# Reading mutations in a nanobody against an HP0268 domain

The target is an HP0268 domain-containing protein from Sulfurimonas.

Target sequence: MDLKFARTDLDAKPKKADLAKLDAEVAKNDSIIFYFDRENSHKDLLELQDHYEAMGKSFYMSEVKYGLSDNDYMYQVHIMS

Starting nanobody, numbered sequentially rather than by an antibody scheme: QLQLVESGGGLVQAGGSLRLSCTASGRYLVIGWFRQGPGKEREFVARIDWRVGVTYYADSVKGRFTISRDNAKNTLYLQMNSLKSEDTAVYYCAAQLFGGFFDESDYGSWGKGTRVTVSS

Computed backbone of the complex, before any changes:
């Protein structure tokens, strides 16, 4: 699973979202939102969902737009206890 | 280009209250507050998501500080109650235009800060 945080500038390199650090933040917060890049595969996002659902968390993901182009989207992920 | 302007800092007695404001000139994914006390590293205080409005607080301020926003004014607020001397700091408004964690390195836009001094 190779996750990247969202970017709004396609020339920028998206920052890696480390799973251990994601887990630490999820454990500290009853509800947390992360924004993942459009480049992330559906396979990796489904693995992330399975990961948190196995921990008893709720996982909600939607595509959200930040611009007018079809490519100006990101994944909003809400993880809840 | 997002610009953030803080206001509302000042001198207040311990146990008192103060409300900080931050006016944003554009859009963001996450907006919040950091602070830097004398001789300390800058630390996360609170943040709010622009879409759902979910709030997050540092443990040191939970129950005393409340983050909120007025979307019509594109303005972020930090209500600070039960202030303690350790709350003395420069408070910075900061925003994520990209996704990230709570670390200051993940915030791409910063205000100049507003000073809060809590006297004993």
């Amino acid at each position: 699973m190779d996750l990247k945080f969202a970017r709004t500038d396609l020339d920028a390199k998206p920052k890696k979202a480390d799973l251990a650090k994601l887990d630490a933040e999820v454990a500290k917060n009853d509800s947390i939102i992360f924004y993942f890049d459009r480049e992330n595969s559906h396979k990796d996002l489904l693995e992330l969902q399975d990961h948190y659902e196995a921990m008893g968390k709720s996982f909600y993901m939607s595509e959200v737009k930040y611009g007018l182009s079809d490519n100006d989207y990101m994944y909003q992920v809400h993880i809840m206890s | 280009q997002l610009q953030l302007v803080e206001s509302g800092g000042g001198l207040v007695q311990a146990g008192g209250s103060l409300r900080l404001s931050c006016t944003a000139s554009g859009r963001y994914l996450v907006i919040g507050w950091f602070r830097q006390g004398p001789g300390k590293e800058r630390e996360f205080v609170a943040r709010i998501d622009w879409r759902v409005g979910v709030t997050y607080y540092a443990d040191s301020v939970k129950g005393r500080f409340t983050i909120s926003r007025d979307n019509a004014k594109n303005t972020l607020y930090l209500q600070m109650n039960s202030l303690k001397s350790e709350d003395t700091a420069v408070y910075y408004c900061a925003a994520q235009l990209f996704g990230g964690f709570f670390d200051e390195s993940d915030y791409g836009s910063w205000g100049k800060g507003t000073r809060v001094t809590v006297s004993s």

All structures and changes in binding are computational predictions, unconfirmed by measurement.

## Phenylalanine 102 to tryptophan

Q: The binder's Phe102 rests against target Glu25 and Ile32. With tryptophan here, would you predict a stronger or weaker binder?

A: Weaker. The model cannot place this mutant reliably, so crowding by the larger ring is only a guess. The starting design remains the parent, the best design so far.

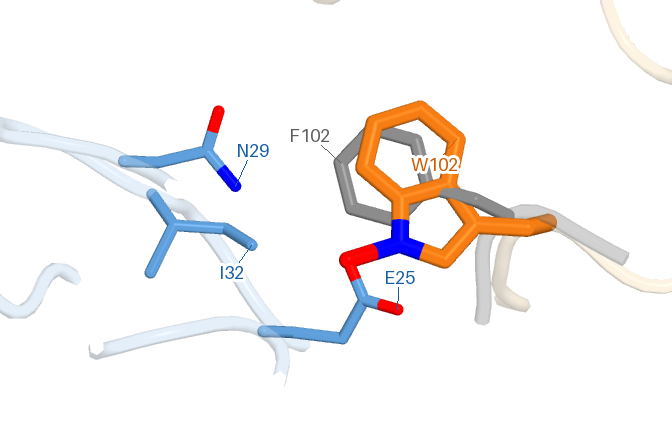
Phenylalanine 102 (old side chain, gray) to tryptophan (new, orange), with target Glu25, Asn29 and Ile32 (blue). In every panel, a dashed line is a polar contact in that particular model; a bond that most other predictions lack is treated as absent in the text.

## Serine 105 to asparagine

Q: Binder Ser105 only grazes target Lys15. Does asparagine leave predicted binding better or worse than the parent's?

A: Neither; it looks about equal, and the parent stays. Asn105 makes no lasting contact, suggesting a peripheral position.

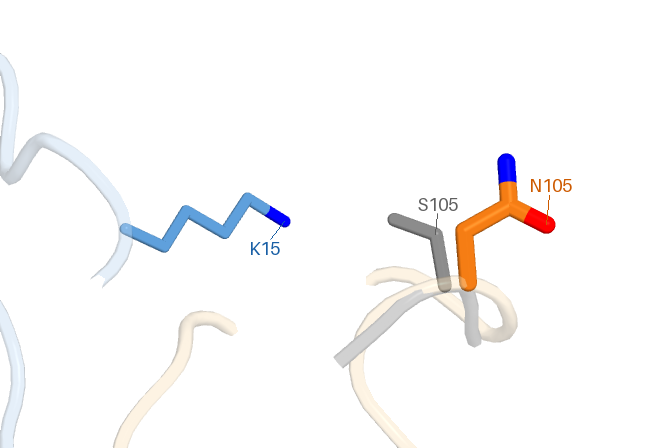
Serine 105 to asparagine, with target Lys15.

## Aspartate 49 to serine

Q: Binder Asp49 hydrogen-bonds to Tyr35 on a target strand. Is serine expected to enhance or reduce affinity?

A: It is expected to enhance it greatly, and this mutant becomes the parent. Ser49 merely brushes target Ile33 and Tyr35, but binder Trp50 now meets target Tyr35 and Lys65, and binder Leu29 reaches target Tyr66. The smaller residue may let its neighbors settle differently, although binder Tyr56 and Phe102 lose contacts.

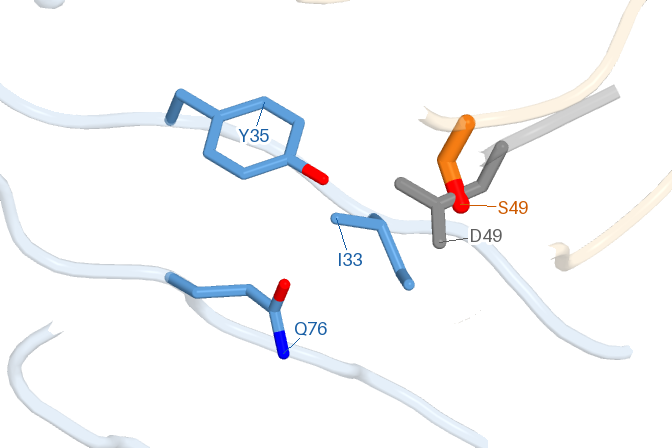
Aspartate 49 to serine, with target Ile33, Tyr35 and Gln76.

## Serine 49 to aspartate, phenylalanine 101 to leucine

Q: Binder Ser49 brushes target Ile33 and Tyr35, while binder Phe101 nestles among target Phe5, Ala17, Lys21, Leu22 and Phe34. Would you call the double mutant stronger or weaker?

A: Weaker, by prediction. Asp49 regains its hydrogen bond, but Leu101 misses target Ala17, and binder Asp103 loses its salt bridge to target Lys21. Either mutation could be responsible.

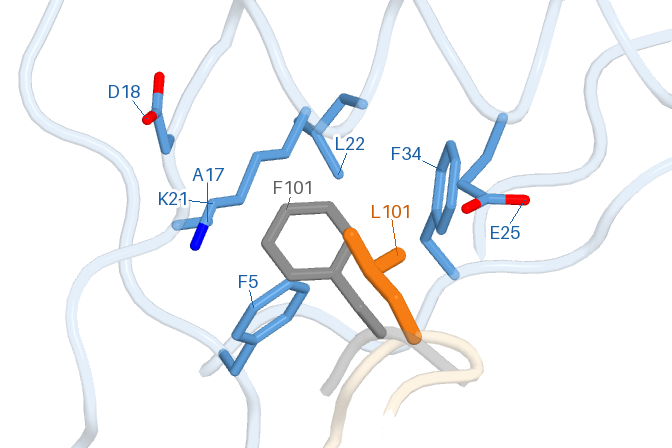
Phenylalanine 101 to leucine, with target Phe5, Ala17, Lys21, Leu22 and Phe34.

## Phenylalanine 98 to alanine

Q: Binder Phe98 lies against target Arg7 and Ala12. Does alanine leave binding better or worse?

A: Neither; predicted binding is comparable, so the parent stays. Ala98 scarcely reaches target Ala6 and Arg7, while binder Asp106 gains a salt bridge to target Lys15. The ring appears dispensable.

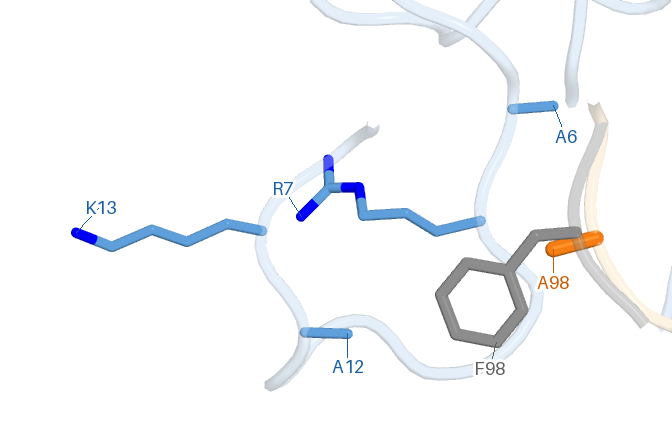
Phenylalanine 98 to alanine, with target Ala6, Arg7 and Ala12.

## Phenylalanine 101 to glycine

Q: Binder Phe101 touches the target's helix at Lys21 and Leu22, along with Phe5, Ala17 and Phe34. Should glycine enhance or reduce affinity?

A: A large reduction is expected. No dependable pose emerges, but removing the side chain plausibly leaves a hydrophobic pocket empty.

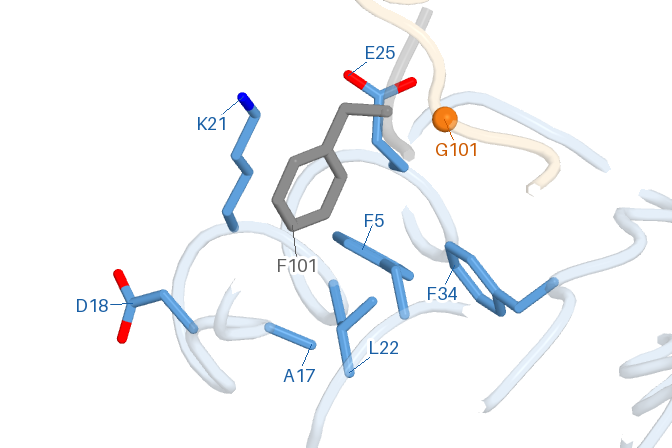
Phenylalanine 101 to glycine, with target Phe5, Ala17, Lys21, Leu22 and Phe34.

## Phenylalanine 98 to aspartate

Q: If binder Phe98, against target Arg7 and Ala12, becomes aspartate, is the result stronger or weaker?

A: Far stronger in the prediction, making this the new parent. Asp98 keeps contact with target Arg7 and hydrogen-bonds to both backbone and side chain of target Thr8. Binder Arg47 also gains a hydrogen bond to target Asn29. A carboxylate probably suits this polar, positively charged stretch of loop, accepting hydrogen bonds that phenylalanine and alanine side chains cannot.

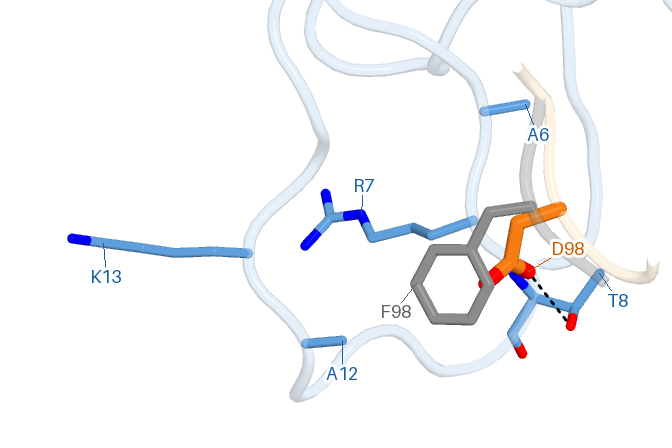
Phenylalanine 98 to aspartate, with target Arg7, Thr8 and Ala12.

## Leucine 29 to tyrosine, phenylalanine 102 to tyrosine

Q: Binder Leu29 contacts target Tyr35 and Met74, and binder Phe102 contacts target Ile32 and Phe34. Is binding better or worse with tyrosine at both?

A: Worse, as modelled. Tyr29 adds target Ala6 and Tyr66, and Tyr102 hydrogen-bonds to the target's Ile33 backbone. However, binder Asp98 loses its bond to the target's Thr8 side chain, and binder Phe101 leaves target Phe34. The added bulk may disturb more valuable contacts.

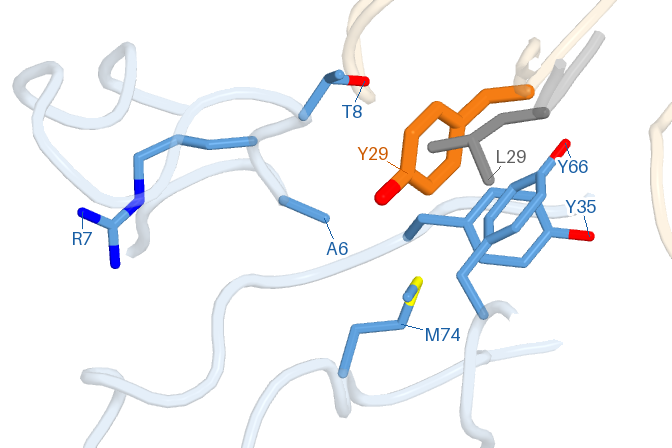
Leucine 29 to tyrosine, with target Ala6, Tyr35, Tyr66 and Met74.

## Phenylalanine 101 to leucine

Q: Binder Phe101 still occupies the target pocket of Phe5, Ala17, Lys21, Leu22 and Phe34. Is leucine alone expected to enhance or reduce affinity?

A: It is expected to reduce it sharply. Leu101 misses target Ala17 and Phe34, and binder Asp103 loses its salt bridge. Being hydrophobic seems insufficient without the ring's reach and shape.

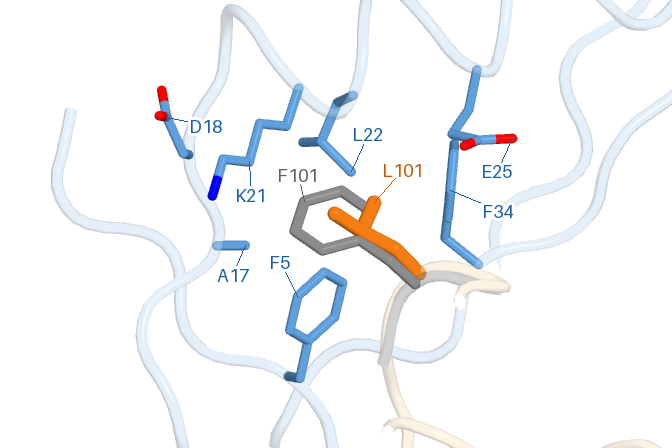
Phenylalanine 101 to leucine, with target Phe5, Ala17, Lys21, Leu22 and Phe34.

## Tyrosine 56 to tryptophan

Q: Binder Tyr56 leans on target Asn29. Would tryptophan make a stronger or weaker binder?

A: The prediction is weaker. Trp56 lies along target Ser31, Ile32 and Ile33, hydrogen-bonding to the Ser31 backbone. Binder Arg47 and Val54 lose their contacts with target Asn29 and Ser31, respectively, which may outweigh those gains.

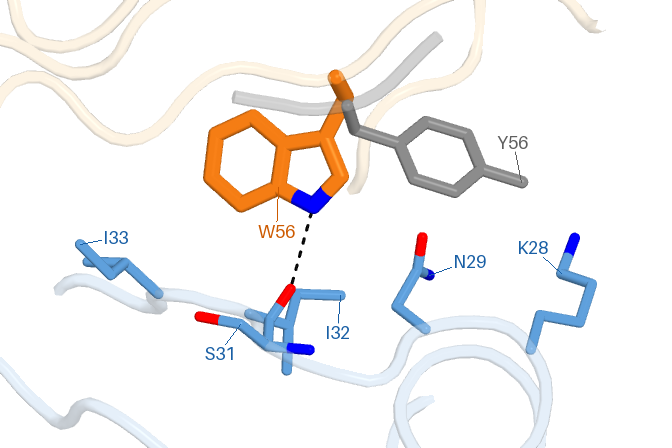
Tyrosine 56 to tryptophan, with target Asn29, Ser31, Ile32 and Ile33.

## Tyrosine 28 to phenylalanine, serine 49 to aspartate

Q: Binder Tyr28 has no stable target contact, and binder Ser49 touches target Ile33. Do these mutations leave binding better or worse?

A: Better, by prediction, and both pass into the new parent. Phe28 grazes target Tyr66. Asp49 contacts target Ile33 and hydrogen-bonds to target Tyr35, against which binder Arg51 replaces Trp50. Serine is favored over aspartate in the starting design, so this preference may depend on context, but the effect of Phe28 cannot be separated out.

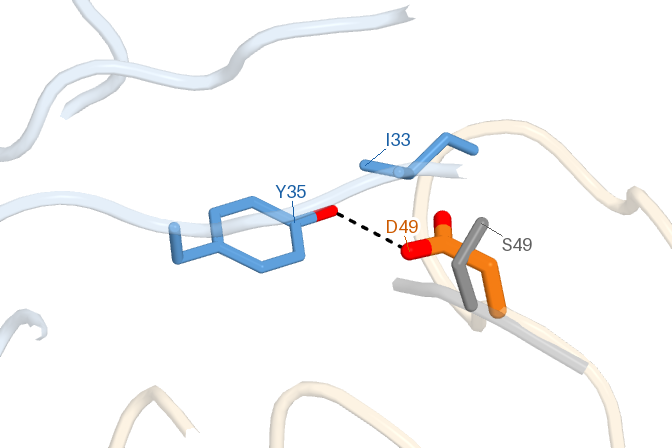
Serine 49 to aspartate, with target Ile33 and Tyr35.

## Aspartate 49 to phenylalanine, glycine 99 to methionine

Q: Binder Asp49 engages target Ile33 and Tyr35, and binder Gly99 shares a backbone hydrogen bond with target Ala6. Should this pair enhance or reduce affinity?

A: A reduction is expected. Met99 keeps the backbone bond and adds target Phe5, Phe34 and Tyr35, while Phe49 packs without the hydrogen bond to Tyr35. Binder Arg51, Val52 and Tyr56 lose contacts, perhaps displaced by the larger side chains.

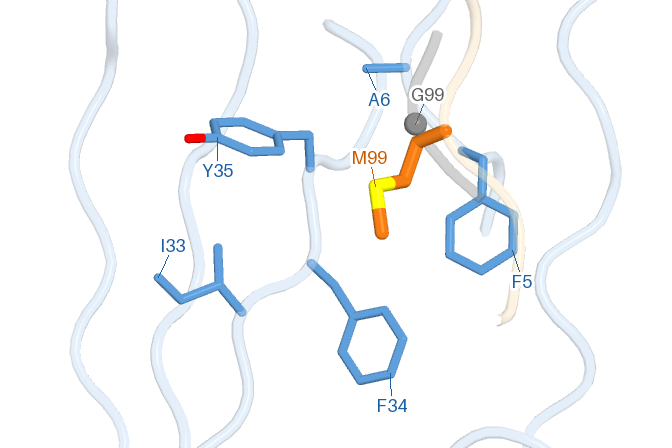
Glycine 99 to methionine, with target Phe5, Ala6, Phe34 and Tyr35.

## Phenylalanine 101 to arginine

Q: Binder Phe101 fills the pocket beside target Phe5 and Lys21. With arginine there, would you call the binder stronger or weaker?

A: Far weaker, as computed. Arg101 packs only against target Phe5 and brings positive charge near target Lys21, while binder Asp98 loses some loop contacts. Lost packing and repulsion probably both contribute.

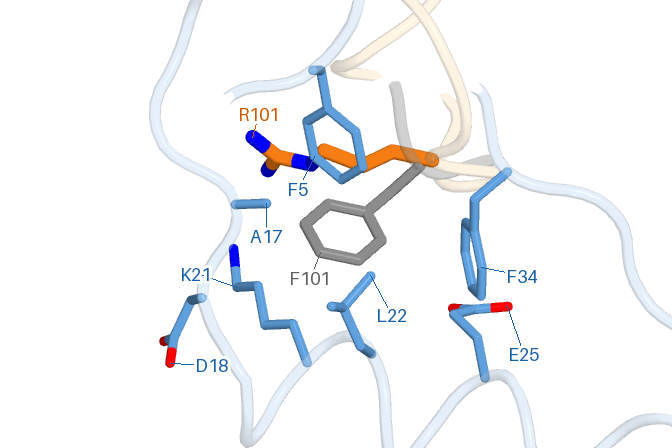
Phenylalanine 101 to arginine, with target Phe5, Lys21, Leu22 and Phe34.

## Glycine 99 to isoleucine, aspartate 103 to glutamine

Q: Binder Gly99 bonds to the target's Ala6 backbone. Binder Asp103 forms a salt bridge with target Lys21 but sits near the target's like-charged Glu25. Does the double mutant bind better or worse?

A: Much worse, in the model. Ile99 presses on target Phe5 and Ala6 without the backbone bond, and Gln103 only skims target Glu25 and Lys28. Losing either the hydrogen bond or the salt bridge could matter.

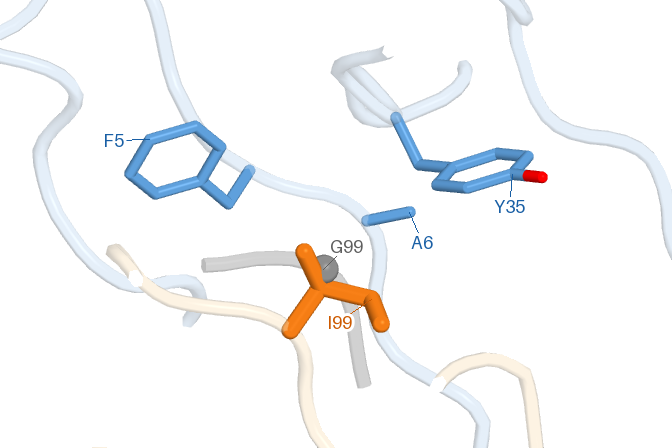
Glycine 99 to isoleucine, with target Phe5, Ala6 and Tyr35.

## Glycine 99 to isoleucine

Q: Now only binder Gly99, the backbone partner of target Ala6, changes. Is isoleucine expected to enhance or reduce affinity?

A: It is expected to reduce it greatly, even with binder Asp103 intact. The pose is uncertain, but a branched side chain may hinder the close approach that glycine allows.

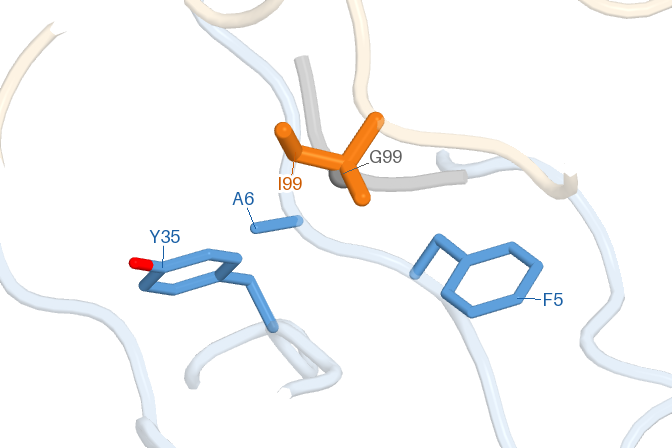
Glycine 99 to isoleucine, with target Phe5, Ala6 and Tyr35.

## Aspartate 49 to methionine, glycine 99 to isoleucine

Q: Binder Asp49 and Gly99 hydrogen-bond to target Tyr35 and Ala6, respectively. Would replacing both give a stronger or weaker binder?

A: Far weaker, by prediction. Ile99 keeps the backbone bond here, but Met49 only packs against target Tyr35, and binder Leu29 and Arg51 lose that ring. Preserving the backbone bond is apparently not enough.

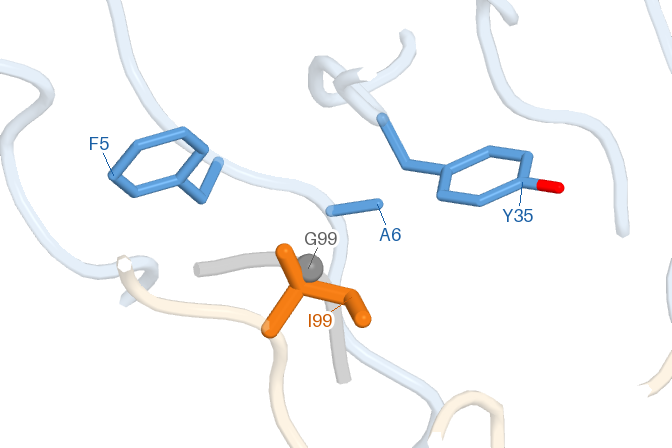
Glycine 99 to isoleucine, with target Phe5, Ala6 and Tyr35.

## Arginine 51 to glycine, phenylalanine 101 to histidine

Q: Binder Arg51 lies against target Tyr35 and Val64 and bonds to the target's Lys65 backbone, while binder Phe101 fills its pocket. Do these mutations leave binding better or worse?

A: Predicted binding is much worse. Gly51 makes no persistent contact, and His101 trades pocket packing for a hydrogen bond to the target's Ile33 backbone. A polar ring probably suits the pocket poorly, though either mutation may contribute.

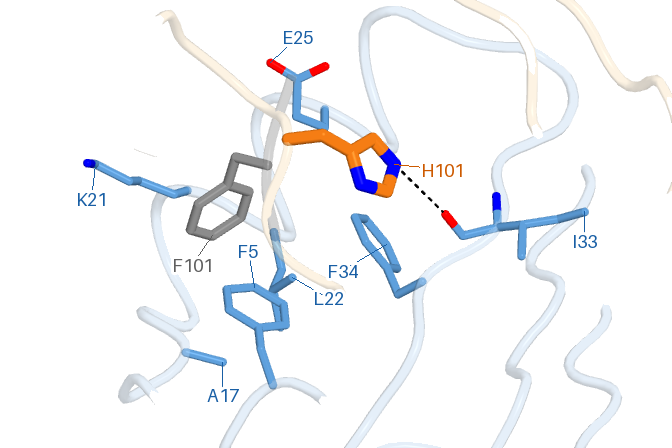
Phenylalanine 101 to histidine, with target Phe5, Leu22, Ile33 and Phe34.

## Aspartate 98 to histidine

Q: Binder Asp98 touches target Arg7 and hydrogen-bonds to target Thr8. Should histidine enhance or reduce affinity?

A: A large reduction is expected. His98 stays against Arg7 but loses the bonds to Thr8, supporting the inference that they are what makes aspartate valuable here.

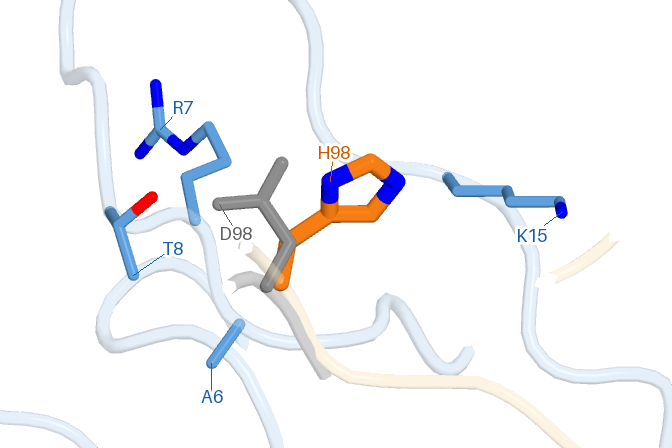
Aspartate 98 to histidine, with target Ala6, Arg7, Thr8 and Lys15.

## What this target wants from a binder

The highest-ranked design carries tyrosine 28 to phenylalanine and phenylalanine 98 to aspartate, with position 49 back at its starting aspartate. It is predicted to bind far better than the starting nanobody, with a confidently modelled interface.

Its sequence: QLQLVESGGGLVQAGGSLRLSCTASGRFLVIGWFRQGPGKEREFVARIDWRVGVTYYADSVKGRFTISRDNAKNTLYLQMNSLKSEDTAVYYCAAQLDGGFFDESDYGSWGKGTRVTVSS

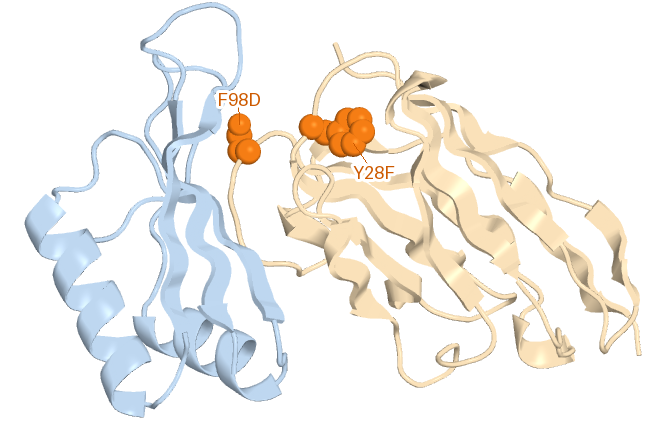
The final complex, with the target pale blue, the binder pale orange and side chains that differ from the start as orange spheres.

The predictions favor an interface built on binder positions 98, 99 and 101: aspartate to hydrogen-bond with target Thr8, glycine to lie close against the target's Ala6 backbone, and phenylalanine to fill the pocket of target Phe5, Ala17, Lys21, Leu22 and Phe34. Alongside them, binder Phe102 covers target Ile32 and Phe34, and binder Asp103 pairs with target Lys21.

Around target Ile33 and Tyr35, the favored designs have a small polar residue at binder position 49, serine or aspartate depending on context, with packing from binder Leu29, Arg51, Val52 and Val54.

The predictions disfavor smaller or charged replacements at 101, isoleucine and perhaps any bulk at 99, giving up the carboxylate at 98, and tryptophan at 56 or 102. Larger side chains often gain contacts while other binder residues lose theirs, so judge each mutation across the whole interface.